The binder covers a patch of an HPt domain-containing protein from Campylobacterota, where helices and neighboring loops present a mixture of hydrophobic and charged side chains. The binder is a nanobody, and residues are numbered sequentially along each chain, not by an antibody scheme.

Target sequence: MKKIIRETEAIAYEHLKAFGFPEEQITPLVDRAKKDLQANLTKLEILLHEDTISIDEINNVLHALKGLLFNLGNHALAEKLNEIRSHLESDVALKEISQILFDET

Starting nanobody: QVQLVESGGGLVQAGGSLRLSCTASGYTSSIFRMAWYRQAPGKERELVAAILPGGSTKYADSVKGRFTISRDNTKNTVSLQMDSLKPEDTAVYYCNAQVLIGRGGEQINFWGQGTQVTVSS

A model of the two together, with the target as the first chain:
Amino acid sequence: MKKIIRETEAIAYEHLKAFGFPEEQITPLVDRAKKDLQANLTKLEILLHEDTISIDEINNVLHALKGLLFNLGNHALAEKLNEIRSHLESDVALKEISQILFDET
Amino acid sequence: QVQLVESGGGLVQAGGSLRLSCTASGYTSSIFRMAWYRQAPGKERELVAAILPGGSTKYADSVKGRFTISRDNTKNTVSLQMDSLKPEDTAVYYCNAQVLIGRGGEQINFWGQGTQVTVSS
């Protein structure tokens, strides 16, 4: 499991609890959000492995990931992704994405 | 300018193992994807395995579970551990480095000279 999914799951439980969600609703919400995170990370991974990298498609996936992370309470990573999006045409931005989002440790 | 130097090819019996290595020099700070391709006589060059700076990997279906790509970003070295080799794996193996030039995903590909892998029955 990717590190960012594991970390976001822990944050999301605390975030939703503090927001006042009933505990019986937290697990289903977090489970759906994890599936959405994984789907977007898989799409991003495919895009980054293509012979020709599409900056526009990557930006769209990063936008979706940012929204999901923000709503789950992982504001630090959401803000980091938004910063990366501002420099997306640079080789540094693509390396950062690859190093941050696909770490499985 | 990126130069790629491959090593580790040779002759091996079916079921055996080889480890290919490739070291990049030159403008290595801009290297994004590193990969191994192969080309058998009469066939098109095909991707075998690729690896991104963060360790994300991609494999051809024909080598999944038998080959492992790994990368040392500090030394700009990519390796391909090839286990359970089959005669069908016989090919020239090429190291590839994709360099991003900082223009919205524009890229230049660099290639090694290739190293022969021969798997006998």
């Amino acid at each position: 499991m990717k590190k960012i999914i594991r970390e976001t799951e822990a944050i999301a439980y605390e975030h939703l609890k503090a927001f006042g969600f009933p505990e019986e609703q937290i697990t289903p919400l977090v489970d759906r959000a994890k599936k959405d995170l994984q789907a977007n990370l898989t799409k991003l991974e495919i895009l980054l492995h293509e012979d020709t990298i599409s900056i526009d498609e990557i930006n769209n996936v990063l936008h979706a990931l940012k929204g999901l992370l923000f709503n789950l309470g992982n504001h630090a990573l959401a803000e980091k992704l938004n910063e990366i999006r501002s420099h997306l045409e640079s080789d540094v931005a693509l390396k950062e994405i690859s190093q941050i989002l696909f770490d499985e440790t | 300018q990126v130069q790629l130097v491959e090593s580790g090819g040779g002759l091996v019996q079916a079921g055996g193992s080889l480890r290919l290595s490739c070291t990049a020099s030159g403008y290595t700070s801009s290297i994004f994807r590193m990969a191994w391709y192969r080309q058998a006589p009469g066939k098109e060059r095909e991707l075998v395995a690729a690896i991104l700076p963060g360790g994300s990997t991609k494999y051809a279906d024909s080598v999944k579970g038998r080959f492992t790509i790994s990368r040392d970003n500090t030394k700009n070295t990519v390796s391909l551990q090839m286990d359970s080799l089959k005669p069908e794996d016989t090919a020239v193996y090429y190291c590839n480095a994709q360099v991003l030039i900082g223009r919205g995903g524009e890229q230049i590909n660099f290639w090694g000279q290739g190293t022969q892998v021969t798997v006998s029955s």

On the target, the patch runs from helical E45, L48 and H49, through loop residues D51 and I53, to another helix bearing D91, L94, K95 and S98. All three binder CDRs reach it. However plausible they look, the structures and binding effects here are predictions, not measurements. Each design is made from, and compared with, the best so far, called the incumbent.

## Design 1: position 30

Due to S30->N in CDR1, the predicted interaction is essentially undisturbed. Serine hydrogen-bonds to target D91, and asparagine does the same. Both are small polar donors, which probably makes them interchangeable here. The starting nanobody remains the incumbent.

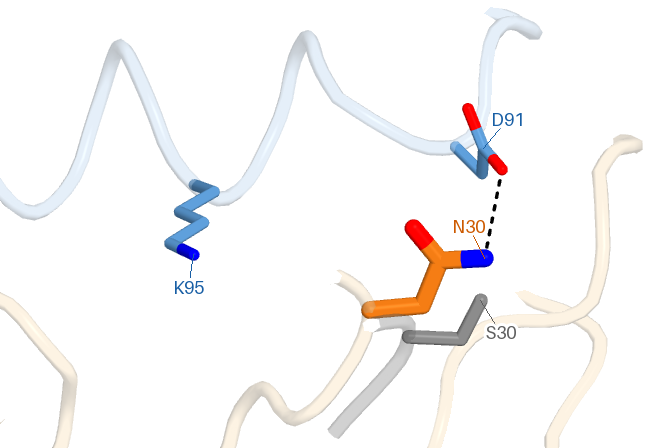
S30->N beside target D91 and K95, with the old side chain gray, the new one orange and target residues blue. Each close-up shows one of several predicted models, with close polar atoms joined by dashes; the description keeps to bonds found in a majority of the models.

## Design 2: positions 54 and 103

What is modeled here is G54->S in CDR2 with R103->V in CDR3, and the pair appears to impair binding severely. The backbone of G54 hydrogen-bonds to target S98, while R103 only grazes target E89. The variant cannot be placed reliably on the target. Glycine's closer involvement makes its loss the likelier cause, but the mutations are not separated. Neither is kept.

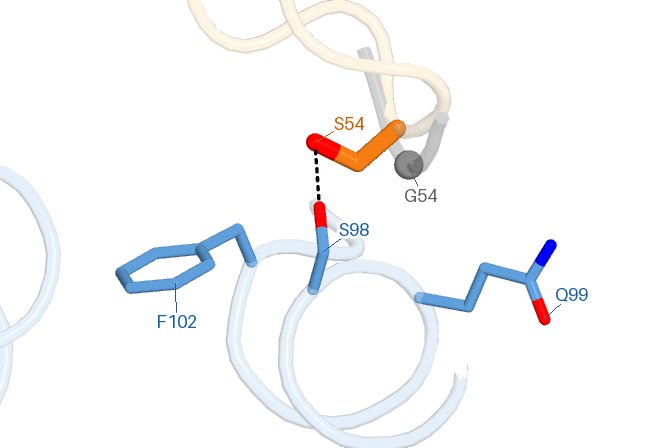
G54->S with target S98, Q99 and F102.

## Design 3: positions 29 and 102

Two changes are made to the binder: S29->D in CDR1 and G102->L in CDR3. The predicted outcome for binding is no real change. Position 29 holds target K95 through its backbone, a bond aspartate preserves. Leucine rests against target S90, where glycine merely skimmed E89, and binder P53 settles against target Q99. The added packing brings no clear benefit, and the incumbent stays.

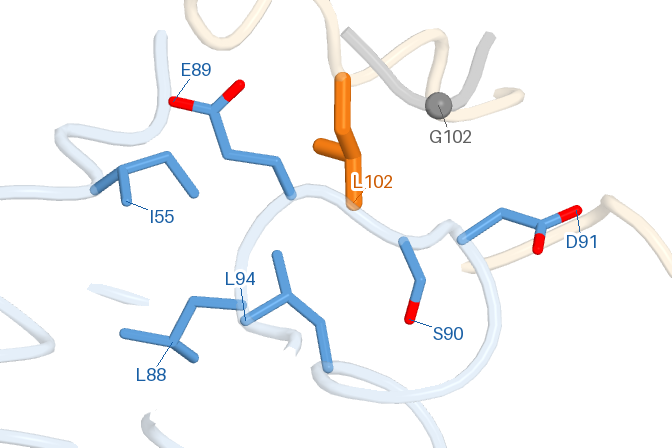
G102->L among target I55, E89, S90, D91 and L94.

## Design 4: position 54

With G54->I, predicted binding weakens sharply. Glycine's backbone bond to target S98 gives way to a model with no dependable arrangement. This mutation stands alone, so the loss belongs to position 54. The loop may need glycine's backbone freedom, or may lie too near the helix to fit a side chain. The mutation is dropped.

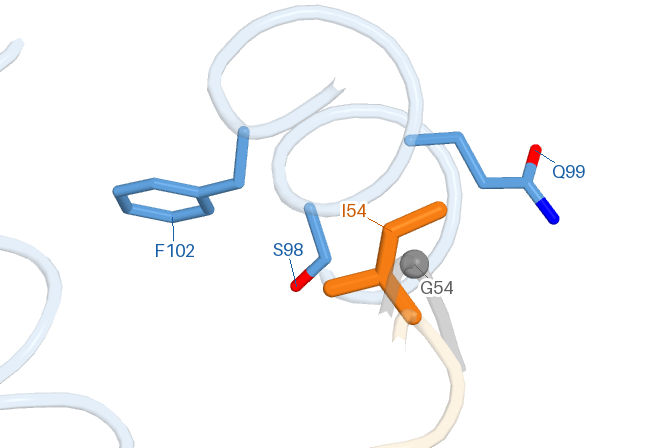
G54->I beside target S98, Q99 and F102.

## Design 5: positions 32, 54 and 57

Due to F32->L in CDR1, with G54->K and T57->W in CDR2, the predicted interaction is badly undermined. In the incumbent, F32 lies against target I53, L94, K95 and S98, and T57 is marginal to target E45 and H49. No convincing complex forms. Leucine might underfill the ring's space, but G54 is also lost, so blame cannot be assigned. All three are discarded.

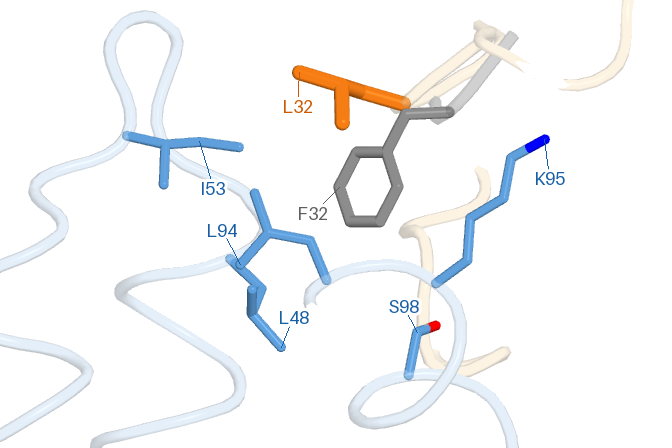
F32->L laid onto the earlier pose, with target L48, I53, L94, K95 and S98.

## Design 6: positions 33 and 53

The model now carries R33->Y in CDR1 and P53->L in CDR2, which appear to impair binding greatly. R33 forms a salt bridge with target D51, whereas P53 only brushes target K95, S98 and Q99. The variant's placement is uncertain. Neutral tyrosine cannot replace the charge pairing, a plausible but unproven cause. The incumbent stands.

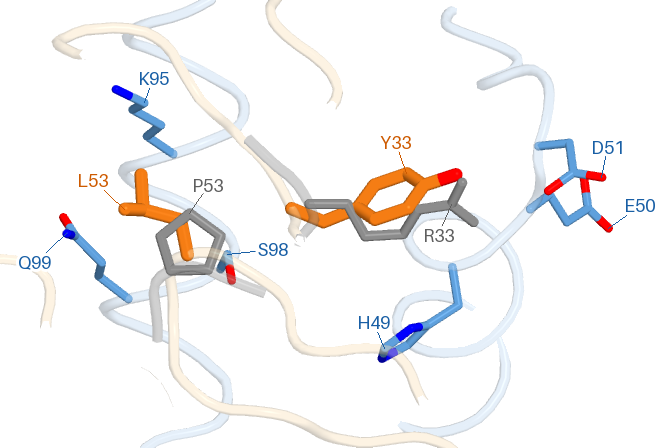
P53->L and R33->Y laid onto the earlier pose, with target H49, D51, K95, S98 and Q99.

## Design 7: threonine at 30

A change is made to the binder: S30->T. Predicted binding is about the same. Threonine keeps a hydroxyl but makes no lasting target contact, so serine's hydrogen bond to target D91 disappears. That bond evidently contributes little. The mutation is not adopted.

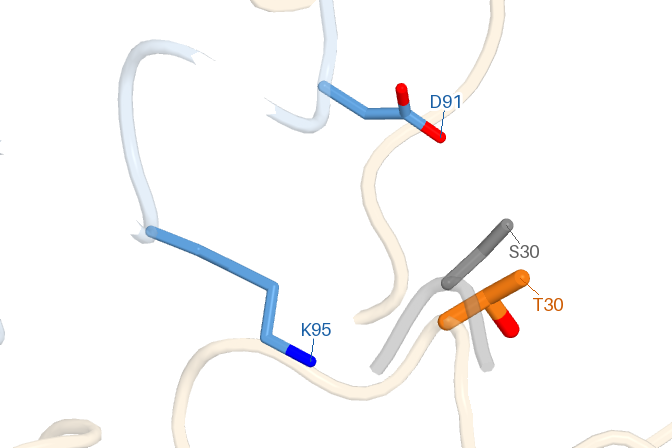
S30->T near target D91 and K95.

## Design 8: positions 53 and 102

With P53->L in CDR2 and G102->K in CDR3, predicted binding improves. Where proline hardly reached the helix, leucine packs against target K95 and Q99, and its backbone hydrogen-bonds to target S98. Lysine, like the glycine before it, stays peripheral, near target E89, S90 and D91.

Neighboring bonds rearrange. The backbone bond to target K95 passes from binder S29 to S30, S30 releases target D91, and G54 gives up its bond to target S98. Leucine suits the hydrocarbon stems of lysine and glutamine and may explain the gain, although it is not tested alone. Its presence here also points suspicion at R33->Y in design 6. This design becomes the incumbent.

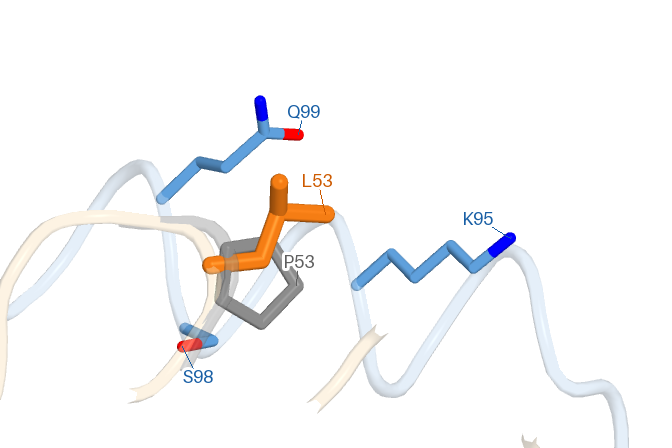
P53->L with target K95, S98 and Q99.

## Design 9: position 98

Due to Q98->R in CDR3, the predicted interaction is reinforced. In the incumbent, glutamine makes only slight contact with target D51. Arginine packs against that aspartate and forms a salt bridge with it. A longer, positive side chain seems well matched to this acidic loop, and as the only mutation it earns the credit. R98 is carried forward.

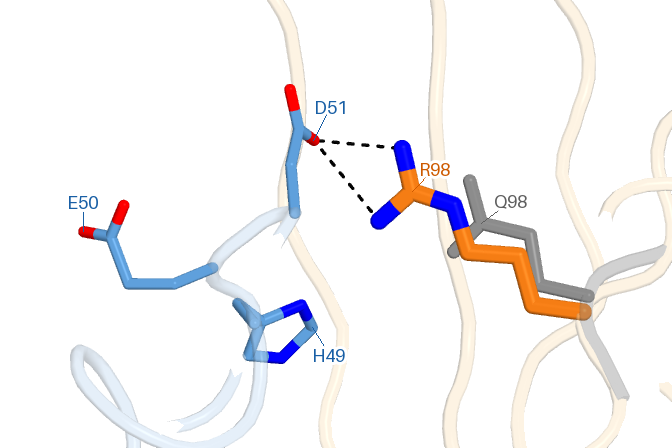
Q98->R with target H49, E50 and D51.

## Design 10: position 56

What is modeled in this case is S56->H in CDR2, and it appears to impair binding drastically. Serine hydrogen-bonds to target E45 and H49 and nestles against E45 and F102. With histidine, no trustworthy binding mode emerges. Histidine can also hydrogen-bond, so the likely problem is fitting its ring into a snug site. Serine stays.

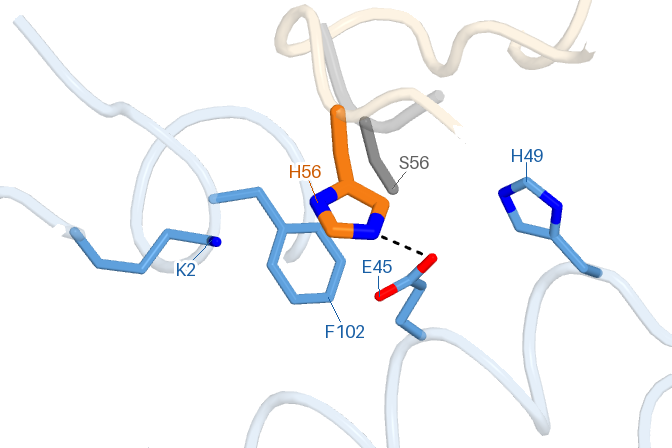
S56->H among target K2, E45, H49 and F102.

## Design 11: positions 30, 58 and 101

The binder receives S30->N in CDR1, K58->R in CDR2 and I101->T in CDR3. The predicted outcome for binding is an improvement. N30 hydrogen-bonds to target K95, which serine held through its backbone. Arginine leans on target H49 as lysine did, and position 101 remains at the fringe of target D91.

Elsewhere, binder F32 regains packing on target S98, binder R98 bonds to the backbone of target H49, and binder G105 pairs backbone to backbone with target I53. The benefit may come from this general settling, and no single mutation can claim it. All three enter the incumbent.

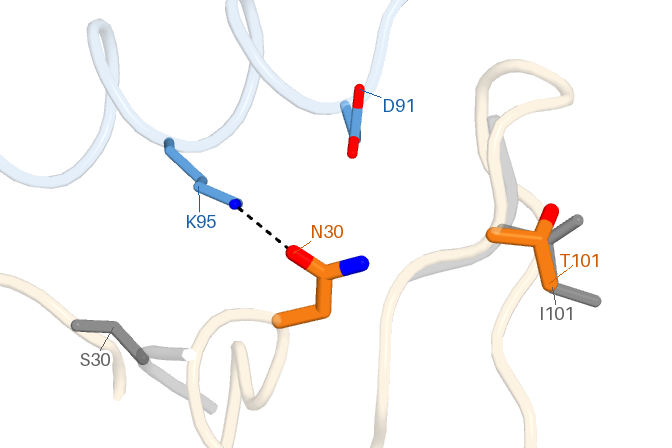
S30->N and I101->T near target D91 and K95, with the old binder laid onto the new pose.

## Design 12: positions 54, 100 and 109

With G54->I in CDR2, plus L100->K and N109->S in CDR3, predicted binding falls steeply. In the incumbent, G54 lies lightly against target S98, Q99 and F102, L100 packs against target D91 and L94, and N109 hydrogen-bonds to target D51. The variant finds no reliable position. G54->I was damaging alone earlier and could suffice here, leaving the other mutations unjudged. None is retained.

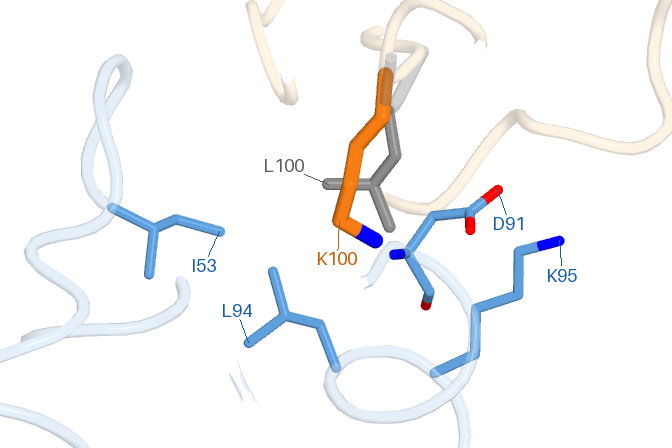
L100->K laid onto the earlier pose, with target I53, D91, L94 and K95.

## Design 13: positions 30, 32 and 52

Due to N30->F and F32->L in CDR1, with L52->T in CDR2, the predicted interaction is severely undermined. N30 bonds to target K95, F32 covers target L48, I53, K95 and S98, and L52 meets target L48 and H49. No credible complex results. Shrinking both residues that cover L48 could leave hydrophobic surface unfilled, and phenylalanine lacks asparagine's polar group, but these effects are entangled. The incumbent holds.

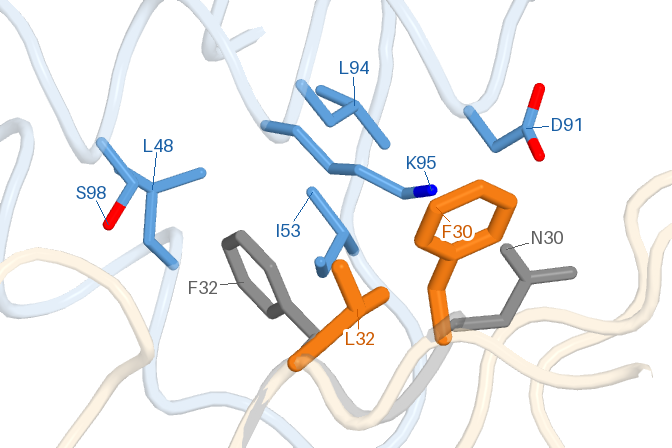
N30->F and F32->L laid onto the earlier pose, with target L48, I53, D91, L94, K95 and S98.

## Design 14: positions 33, 53 and 58

Modeled together, R33->S in CDR1 with L53->R and R58->L in CDR2 appear to impair binding greatly. By now R33 only grazes target H49, while R58 packs against it and L53 engages target K95, S98 and Q99. The variant's docking is unresolved. Arginine at 53 could be repelled by K95, although either lost arginine may also matter. The set is rejected.

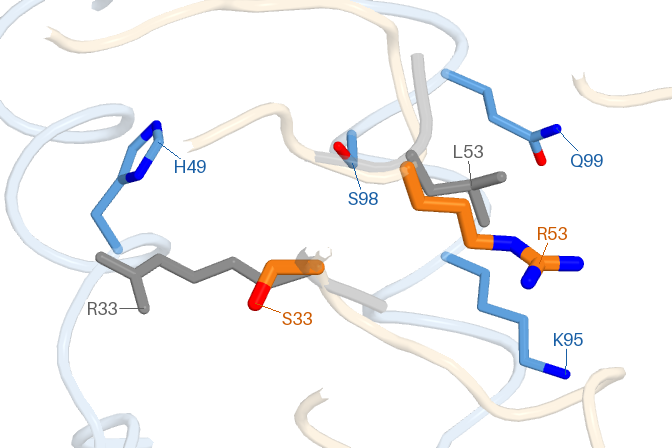
L53->R and R33->S laid onto the earlier pose, with target H49, K95, S98 and Q99.

## Design 15: positions 101 and 103

Two changes are made in CDR3: T101->Y and R103->N. The predicted outcome for binding is a large decline. Before and after, position 101 scarcely meets target D91, and position 103 scarcely meets target E89. Binder K102 gains a backbone bond with target D91, while binder G105 loses its own with target I53. The loop may shift, but the contacts do not explain so large a loss. Neither mutation is kept.

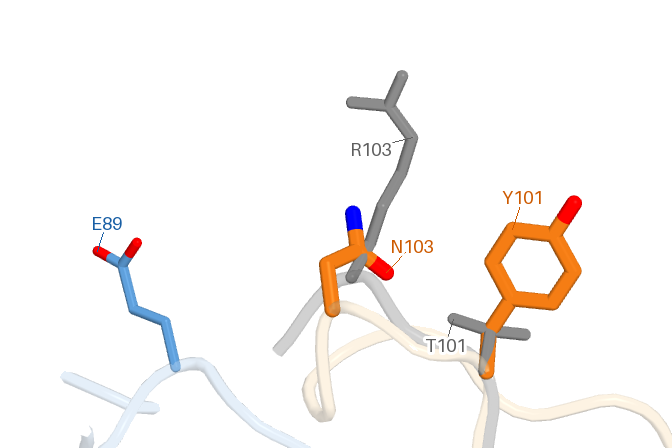
R103->N and T101->Y, with target E89.

## Design 16: positions 29, 100 and 105

With S29->W in CDR1, plus L100->K and G105->L in CDR3, predicted binding weakens markedly. S29 is now marginal to target K95, but L100 rests on target D91 and L94, and G105 bonds to the backbone of target I53. The variant cannot be positioned with confidence. A charge beside hydrophobic L94, or added bulk at a close backbone approach, could each be responsible. The incumbent is unchanged.

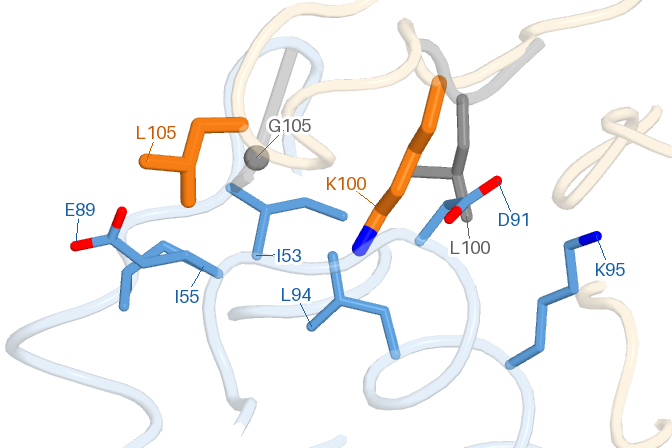
L100->K and G105->L laid onto the earlier pose, with target I53, I55, E89, D91, L94 and K95.

## Design 17: positions 29 and 104

Due to S29->Q in CDR1 and G104->D in CDR3, the predicted interaction is strongly undermined. Glutamine, like serine, hardly reaches target K95. G104 pairs with the backbone of target E89, whereas aspartate brings a negative charge close to that glutamate.

Binder R98 and G105 lose their bonds to the backbones of target H49 and I53, despite new packing of binder F32 on target L94 and binder Q107 on target I53. Charge repulsion is the likeliest cause, though it is not isolated. Both mutations are dropped.

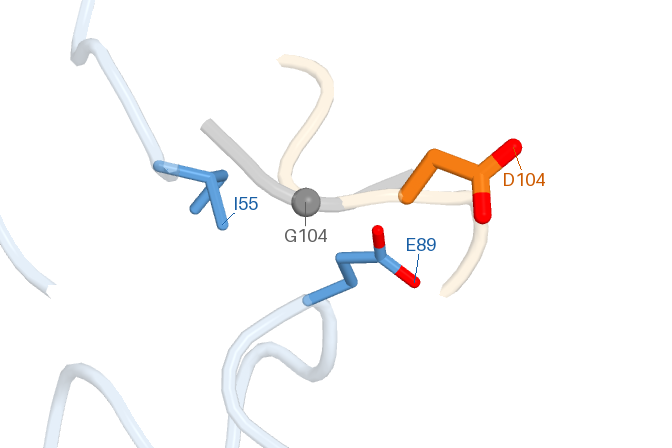
G104->D beside target I55 and E89.

## What the target asks of a binder

The best design overall is design 11, carrying S30->N, P53->L, K58->R, Q98->R, I101->T and G102->K. It is predicted to bind far better than the starting nanobody, with a confidently modeled interface.

Final nanobody: QVQLVESGGGLVQAGGSLRLSCTASGYTSNIFRMAWYRQAPGKERELVAAILLGGSTRYADSVKGRFTISRDNTKNTVSLQMDSLKPEDTAVYYCNARVLTKRGGEQINFWGQGTQVTVSS

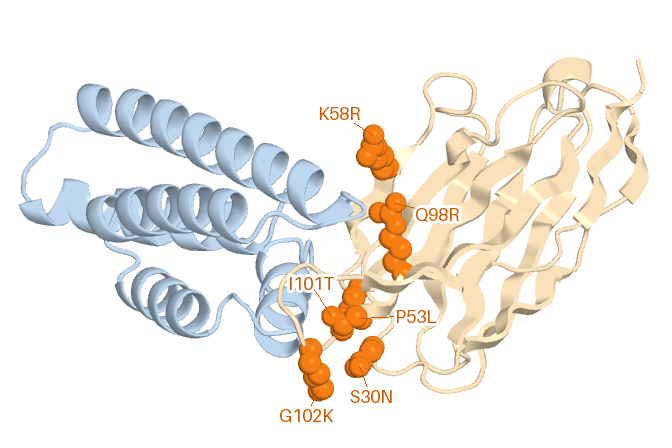
The final complex, with the target pale blue, the binder pale orange and side chains that differ from the start as orange spheres.

The predictions favor hydrophobic cover across the helices: binder F32 over target L48, I53, K95 and S98, L52 against L48 and H49, L53 against K95 and Q99, and L100 against D91 and L94. This evidence comes from contacts and combined mutations, so individual contributions remain uncertain.

Around that core, they favor matched polar groups. The clearest case is arginine at binder position 98, pairing with target D51, in a loop also held by binder Q107 and N109. Binder position 56 suits a small serine between target E45 and H49, binder R58 rests on H49, and position 30 tolerates small polar residues.

Finally, the models favor keeping binder glycines 54, 104 and 105, the latter two pairing with the backbones of target E89 and I53. Every design that replaces one fares far worse, though only position 54 is tested alone. The predictions argue against added bulk at binder positions 54 and 56, a negative charge near target E89, and combinations that shrink the hydrophobic core.